A glutamate on one helix of the Desulfofustis glutaredoxin is the most distinctive residue of this site, ringed by side chains of a single-domain antibody (nanobody). The site continues onto neighbouring strands and loops. All structures and binding effects described here are computed, not measured.

Target sequence: MTDKKVSLLVLSTCLQCKALMELLKTHEIDYDVTHVDLMPKDERSELFKKMAPYNEKKAFPVIFIGDKAIIGFQRKLIMEELGVNQ

Starting nanobody: QVQLVESGGGLVQPGGSLRLSCAASGFTSKIRGLGWYRQAPGKQRELVARFINPGLSLYADSVKGRFTISGDNAKNTVYLQMNSLKPEDTAVYYCNALALDPRNPRKLIQYWGQGTQVTVSS

Co-folded model of the target and the binder:
């Protein structure tokens, strides 16, 4: 079990985002979540500007494990970073 | 009932510092973000800062490098450290909370505090 903070950026209608959240729940990983598509438009614009250096295609989900960001539901890489088996 | 309680506003000289606090209570669904907006006389309300997670916060260009937002979503509390204050920062500062609508999980509702006055003047 990781002791690092886990945070997600998701879209509320994104199936891969839901799958990632279910993966985290199954392994009892606590996490925070931000629904980017539901944010106020001016804040969403600022978020995309901030993400541009590391998420040029604006892909979701984005998962932060500590200070490392993983773009997309890369299941194997995410599980390795969390220290859990598939 | 939902409450957002702001504190820390006041009168300060240019170059000074203030720390605003906002405590949220009474939410039945999890708060998805706490942040600060401000409104100066004759201007539209504008974003100042939004706390997303310890490594990701949003700031208006006019406050970057001078203001720092911090918080703890588990404690429903957010702080705004305001350094190097300028007369242009004079405004009513509003705490803002985003929470999912308990009747519609695809909708965020914005909640607003009553505001706290910050005045930067000689």
């Amino acid at each position: 079990m990781t002791d690092k903070k886990v945070s997600l950026l998701v879209l509320s209608t994104c199936l891969q985002c839901k799958a990632l959240m279910e993966l985290l729940k199954t392994h009892e990983i606590d996490y925070d979540v931000t629904h980017v598509d539901l944010m106020p438009k001016d804040e969403r614009s600022e978020l995309f500007k901030k993400m541009a250096p590391y998420n040029e295609k604006k892909a979701f989900p984005v998962i932060f494990i500590g200070d490392k960001a993983i773009i997309g539901f890369q299941r194997k890489l995410i599980m390795e970073e969390l220290g859990v088996n598939q | 009932q939902v409450q957002l309680v702001e504190s820390g506003g006041g009168l300060v000289q240019p170059g000074g510092s203030l720390r605003l606090s906002c405590a949220a209570s009474g939410f039945t669904s999890k708060i998805r973000g706490l942040g600060w907006y401000r409104q100066a006389p004759g201007k539209q309300r504008e974003l100042v800062a939004r706390f997303i997670n310890p490594g990701l916060s949003l700031y208006a260009d006019s406050v970057k490098g001078r203001f720092t937002i911090s918080g703890d979503n588990a404690k429903n509390t957010v702080y705004l450290q305001m350094n190097s204050l300028k007369p242009e920062d004079t405004a009513v500062y509003y705490c803002n909370a985003l929470a999912l609508d308990p009747r519609n999980p695809r909708k965020l509702i914005q909640y607003w505090g009553q505001g706290t006055q910050v005045t930067v003047s000689s």

Residues are numbered sequentially along each chain, without an antibody numbering scheme. That glutamate is target Glu43. Every substitution is in the binder, and each variant is built from and compared with the best design so far.

The first variant changes Leu58 to Ala in CDR2, where the leucine rests against target Glu43, Glu46 and Leu47. Its predicted binding falls far below that of the starting design, which is retained. No reliable bound arrangement emerges. Alanine is probably too small to cover this stretch of helix.

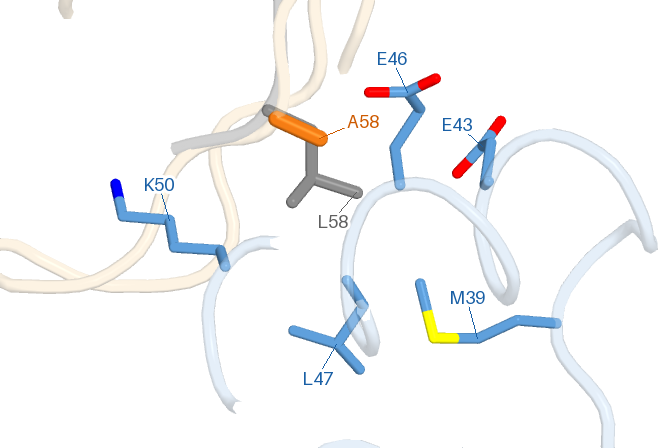
Leu58 to Ala near target Glu43, Glu46 and Leu47, with the old side chain gray, the new one orange and target residues blue. These views use one predicted model apiece and draw its polar contacts as dashes; the description keeps to bonds found in a majority of the models.

The next variant combines Arg50 to Lys in CDR2 with Leu98 to Phe in CDR3. The arginine forms a salt bridge with target Glu43, and the leucine touches target Pro40. Binding is expected to be weaker, and the pair is dropped. Both new residues keep those contacts, and binder Asp61 gains a salt bridge to target Lys49, so the contacts do not explain the decline.

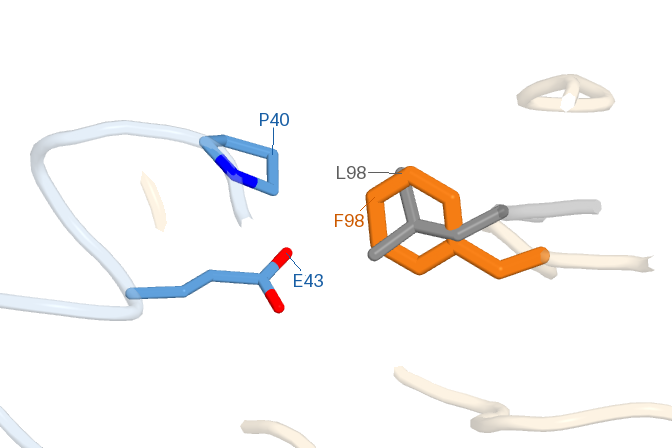
Leu98 to Phe beside target Pro40 and Glu43.

Ser57 to Asp in CDR2 accompanies Arg106 to Met in CDR3. Ser57 makes a backbone hydrogen bond to target Lys50, while Arg106 grazes target Ser12, Thr13 and Leu38. The pair seems to leave predicted affinity intact and is not kept. Met106 settles against target Ser12 and Thr13, but Asp57 loses the hydrogen bond, and such small changes may offset each other.

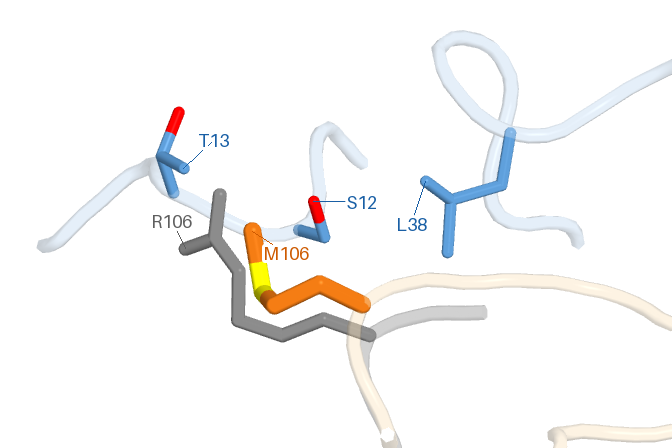
Arg106 to Met near target Ser12, Thr13 and Leu38.

Asn53 to His and Ser57 to Arg alter CDR2 residues that contact target Ser7 and Lys50, respectively. In the model this variant looks like neither a gain nor a loss, and the starting design stays. His53 touches target Ser7 and Asp32, while Arg57 only brushes target Lys50. Elsewhere, new polar contacts to the helix may compensate for binder Lys30 losing its salt bridge and binder Leu56 leaving target Leu9 and Phe64.

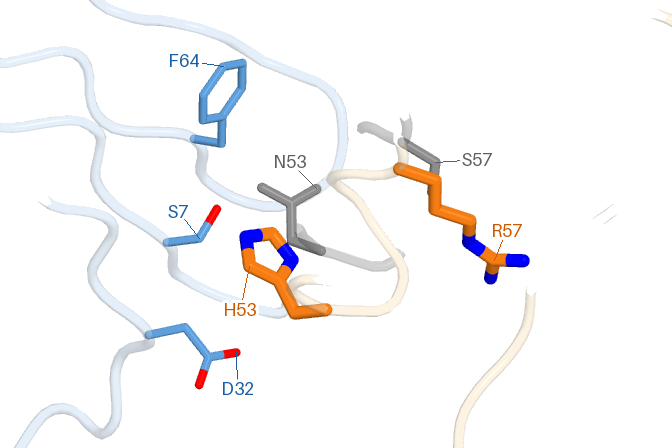
Asn53 to His and Ser57 to Arg, with target Ser7, Asp32 and Phe64.

Gly55 to Leu in CDR2 is paired with Arg106 to His. The glycine has no stable contact, and the arginine skims target Ser12, Thr13 and Leu38. This variant is predicted to outperform the starting design and becomes the best design so far. Leu55 reaches target Phe64 and Asp67, and His106 lies against target Ser12. Covering the aromatic ring is a plausible benefit, although neither substitution can be credited alone.

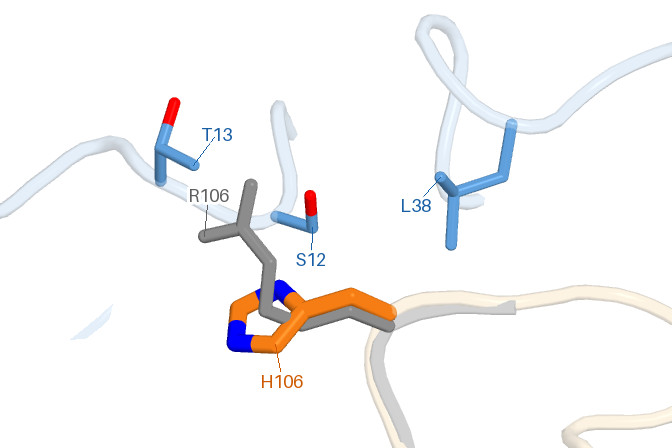
Arg106 to His near target Ser12, Thr13 and Leu38.

Leu55 to Gly removes the side chain touching target Phe64 and Asp67, while Lys107 to Thr changes a CDR3 residue that grazes target Leu38. Weaker binding is expected, and both are discarded. Position 55 loses its contacts, binder Asn53 leaves target Phe64, and Thr107 remains marginal. This suggests that a side chain at 55 is useful, though an effect of Thr107 cannot be excluded.

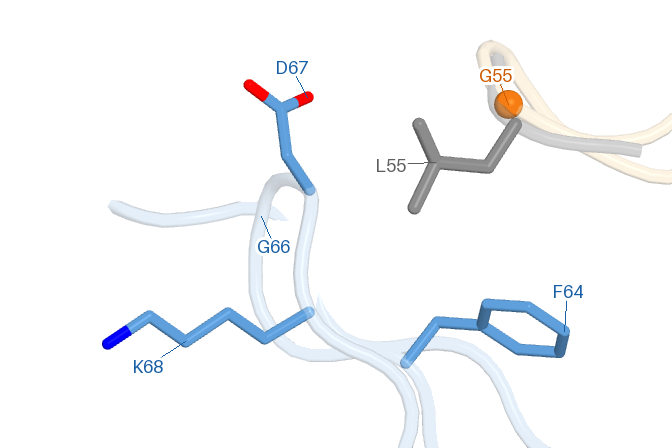
Leu55 to Gly beside target Phe64, Gly66, Asp67 and Lys68.

Gly33 to Asn adds a side chain at a CDR1 position with no consistent target contact. It appears to enhance predicted affinity and is carried forward. Asn33 lies against target Thr34 and hydrogen-bonds to it, while binder Ile31 gains contact with target His35 and binder Lys64 pairs with target Glu46. The small amide probably suits the threonine because it can both donate and accept hydrogen bonds.

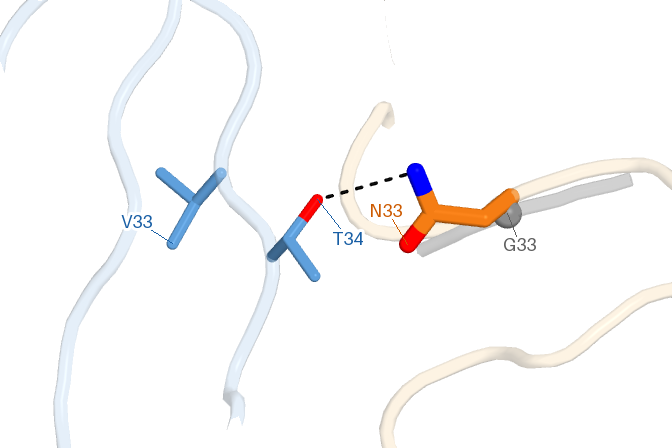
Gly33 to Asn beside target Val33 and Thr34.

Arg50 to Tyr replaces the salt-bridge partner of target Glu43, and Pro105 to Ser changes a CDR3 residue that skims target Ser12 and Leu38. Computationally this is a large step backward, and neither is kept. The model finds no dependable binding orientation. Loss of the positive charge facing Glu43 is a likely cause, but removing the proline may also loosen the loop.

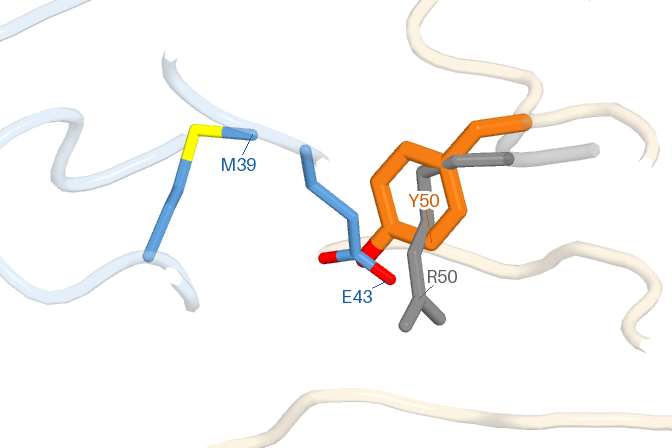
Arg50 to Tyr near target Met39 and Glu43.

Ile31 to Tyr enlarges a CDR1 residue that contacts target His35. Predicted binding parallels that of the best design so far, and isoleucine stays. The tyrosine spans target Val33 and His35, but binder Leu56 leaves target Phe64 and binder Lys30 loses a salt bridge to target Asp30, perhaps cancelling the gain.

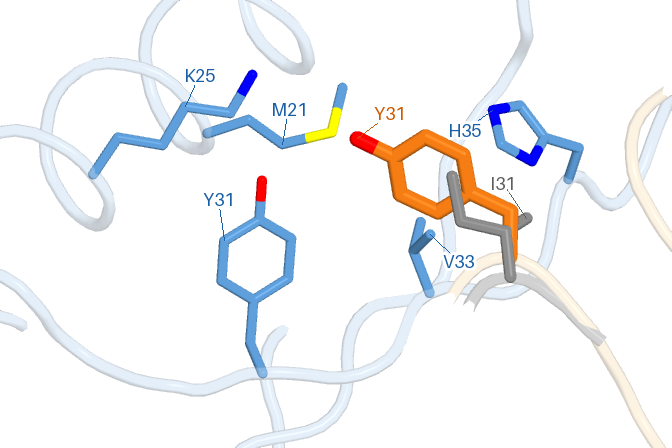
Ile31 to Tyr with target Tyr31, Val33 and His35.

Ser57 to Ala and His106 to Asp affect the backbone bond to target Lys50 and a contact with target Ser12. Binding is expected to be neither stronger nor weaker, so the pair is set aside. Ala57 preserves the bond, which needs no hydroxyl. Asp106 only brushes target Leu38, suggesting that the Ser12 contact contributes little.

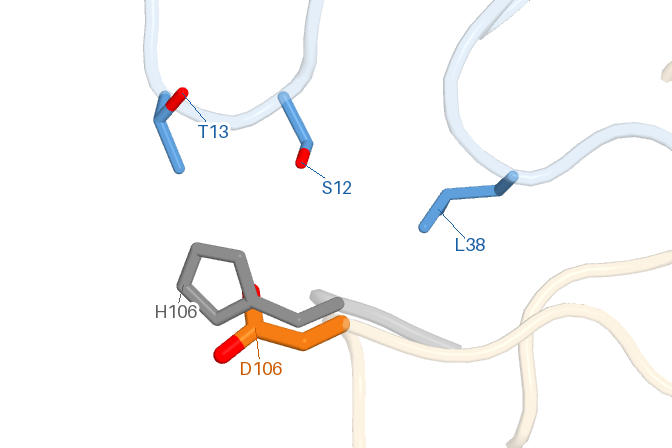
His106 to Asp near target Ser12, Thr13 and Leu38.

Leu58 to Tyr and Leu108 to Ile change the CDR2 residue covering target Glu43, Glu46 and Leu47 and a CDR3 residue touching target Leu38. They seem to preserve predicted affinity and are not adopted. Ile108 keeps its contact. Tyr58 covers the same helix, extends to target Lys50 and hydrogen-bonds to Glu43, although binder Arg50 and Leu56 lose some packing. Taken with the alanine variant, this suggests that position 58 needs bulk, whether aliphatic or aromatic.

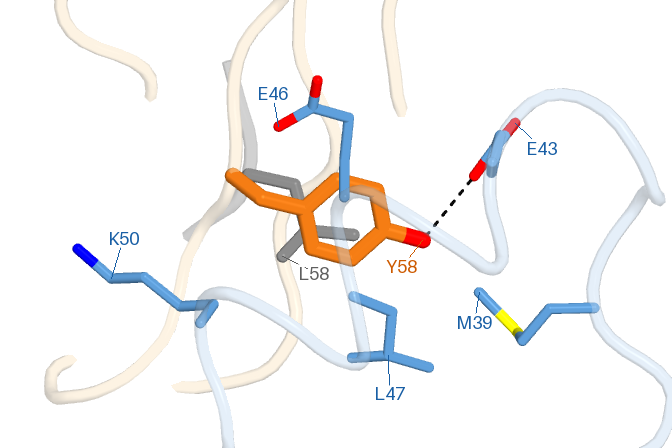
Leu58 to Tyr against target Glu43, Glu46, Leu47 and Lys50.

Leu100 to Glu puts a charge at a CDR3 position resting on target His35. The modelled result looks essentially unchanged, and leucine is retained. Glu100 makes only glancing contact with the histidine, while binder Arg32 moves against it and may compensate.

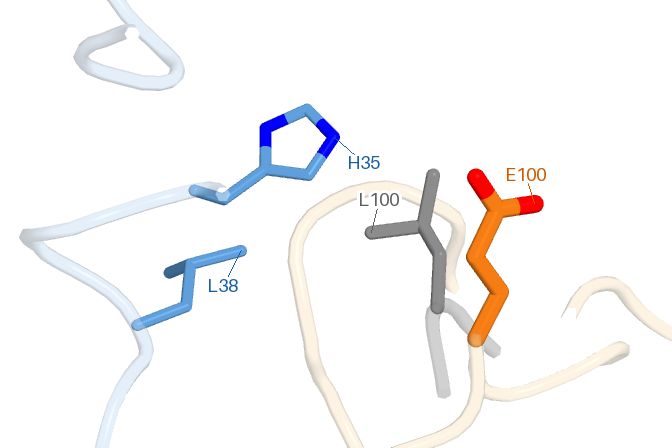
Leu100 to Glu near target His35 and Leu38.

Arg32 to Asp in CDR1 is combined with Leu55 to Glu. In the best design so far, the arginine just grazes target Asp32, and the leucine touches target Phe64 and Asp67. The variant is predicted to bind better, and both substitutions are carried forward. The new binder Asp32 hydrogen-bonds to the backbone and side chain of target His35, and binder Lys30 switches its salt bridge from target Asp30 to target Asp32. Glu55 keeps the leucine's contacts, presumably through its methylene groups. The bonds to His35 are a plausible source of the gain, but the substitutions are not tested separately.

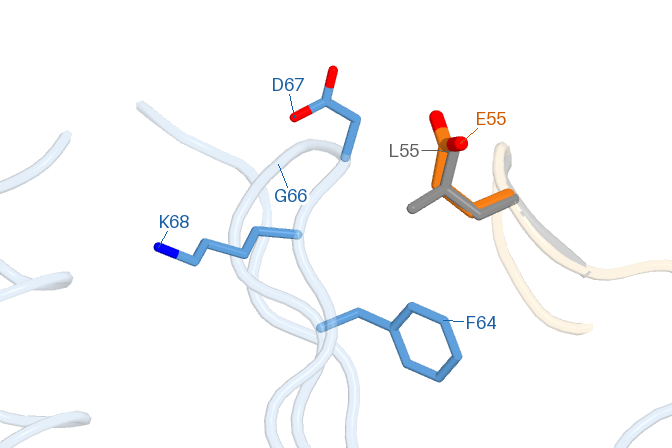
Leu55 to Glu beside target Phe64, Gly66, Asp67 and Lys68.

Leu100 to Phe places a ring where leucine meets target His35. No real change in binding is expected, and it is not kept. Phe100 touches both His35 and target Leu38. Since glutamate is also tolerated, contact from this position probably matters little.

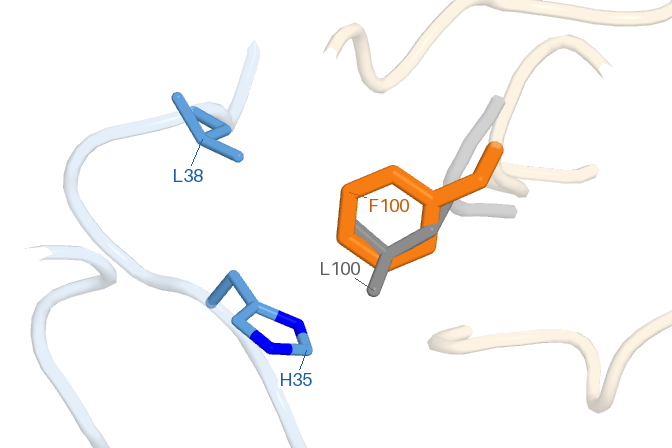
Leu100 to Phe near target His35 and Leu38.

Tyr59 to Arg in CDR2 accompanies Leu108 to Asn. The tyrosine skims target Glu46, and the leucine contacts target Leu38. Predicted affinity appears to hold steady, and the pair is left out. Arg59 finds no stable partner despite the acidic helix nearby. Asn108 stays against Leu38 and hydrogen-bonds to its backbone, perhaps balancing the loss of the bond between binder Ser57 and target Lys50.

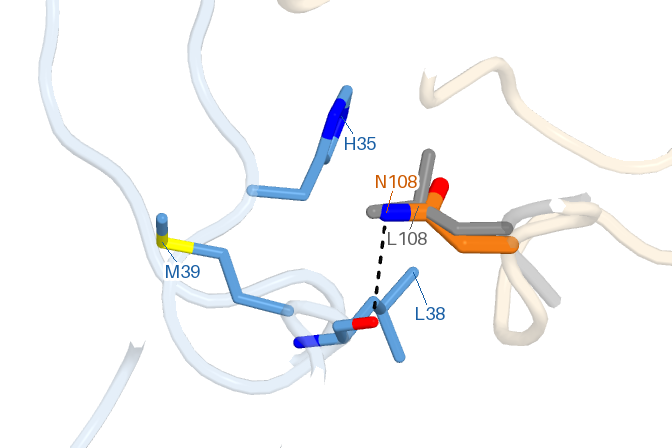
Leu108 to Asn with target His35, Leu38 and Met39.

Ser57 to Gly removes the side chain from the residue whose backbone bonds to target Lys50. The variant looks equivalent in the model, and serine stays. Gly57 only brushes the lysine, and binder Leu56 leaves target Leu9, while binder Lys64 regains its salt bridge to target Glu46. Together with the other variants at 57, this suggests that the backbone bond is dispensable.

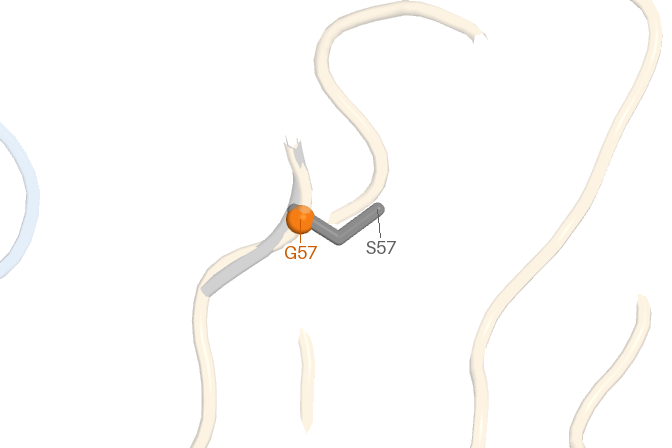
Ser57 to Gly, with no target residue close enough to be drawn.

Asn53 to Trp replaces a residue that now hydrogen-bonds to target Ser7 and touches target Phe64. Predicted binding falls far short of the best design so far, and the substitution is rejected. No credible complex is obtained. The indole is probably too large for this space, which accepted the smaller histidine in an earlier background.

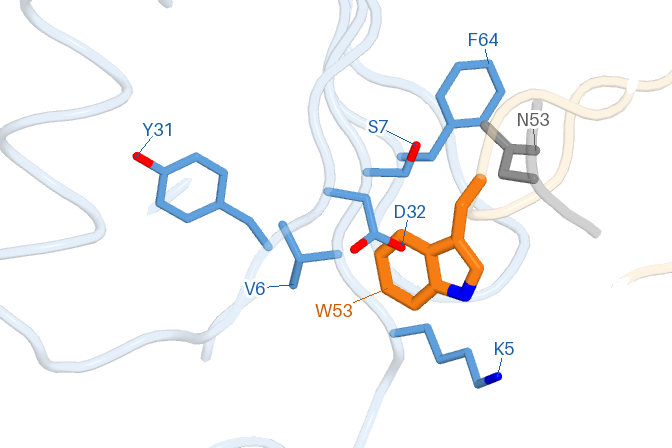
Asn53 to Trp laid onto the earlier design's pose, near target Ser7, Asp32 and Phe64.

His106 to Asn changes a residue that by now only skims target Ser12, Thr13 and Leu38. Binding is expected to be about the same, and histidine is retained. Asn106 grazes Leu38 alone, consistent with a position at the rim of the interface.

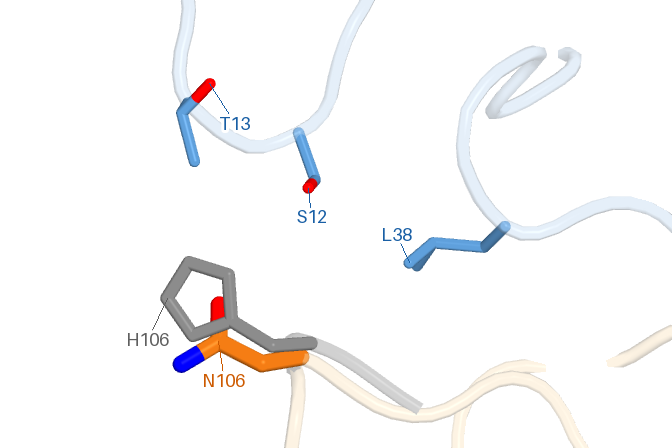
His106 to Asn near target Ser12, Thr13 and Leu38.

The best design overall carries Arg32 to Asp, Gly33 to Asn, Gly55 to Glu and Arg106 to His. It is predicted to bind far better than the starting nanobody, with a confidently modelled interface.

Final nanobody: QVQLVESGGGLVQPGGSLRLSCAASGFTSKIDNLGWYRQAPGKQRELVARFINPELSLYADSVKGRFTISGDNAKNTVYLQMNSLKPEDTAVYYCNALALDPRNPHKLIQYWGQGTQVTVSS

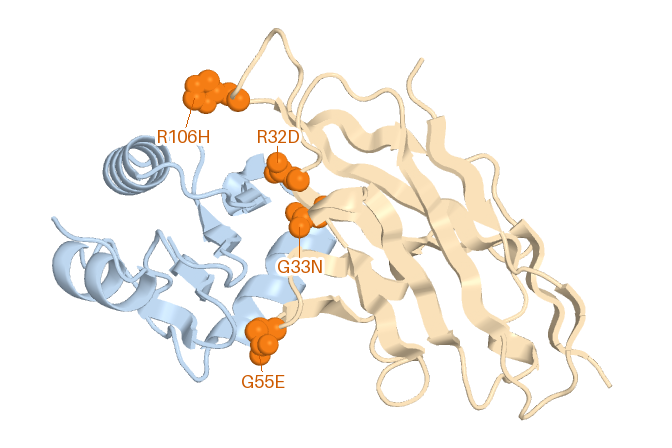
The final complex, with the target pale blue, the binder pale orange and side chains that differ from the start as orange spheres.

On the target's helix, the predictions favor a bulky residue at binder position 58, leucine or tyrosine, covering target Glu43, Glu46 and Leu47. They also favor keeping binder Arg50 paired with Glu43, though it is only ever replaced alongside another substitution. Binder Tyr37 and Leu47 complete the surroundings of that glutamate, and binder Leu56 covers target Leu9, Leu47, Lys50 and Phe64.

Along the strands, the predictions favor short hydrogen-bonding side chains: binder Asn33 facing target Thr34, binder Asn53 facing target Ser7 and, with less direct evidence, binder Asp32 facing target His35. Position 55 appears to want a side chain long enough to reach target Phe64, and either leucine or glutamate can do so. Binder positions 31, 57, 59, 100, 106 and 108 accept the alternatives tried with no predicted gain over the best design of the time. The changes to avoid are shrinking position 58 to alanine, crowding position 53 with tryptophan and, less certainly, replacing Arg50 or leaving glycine at 55.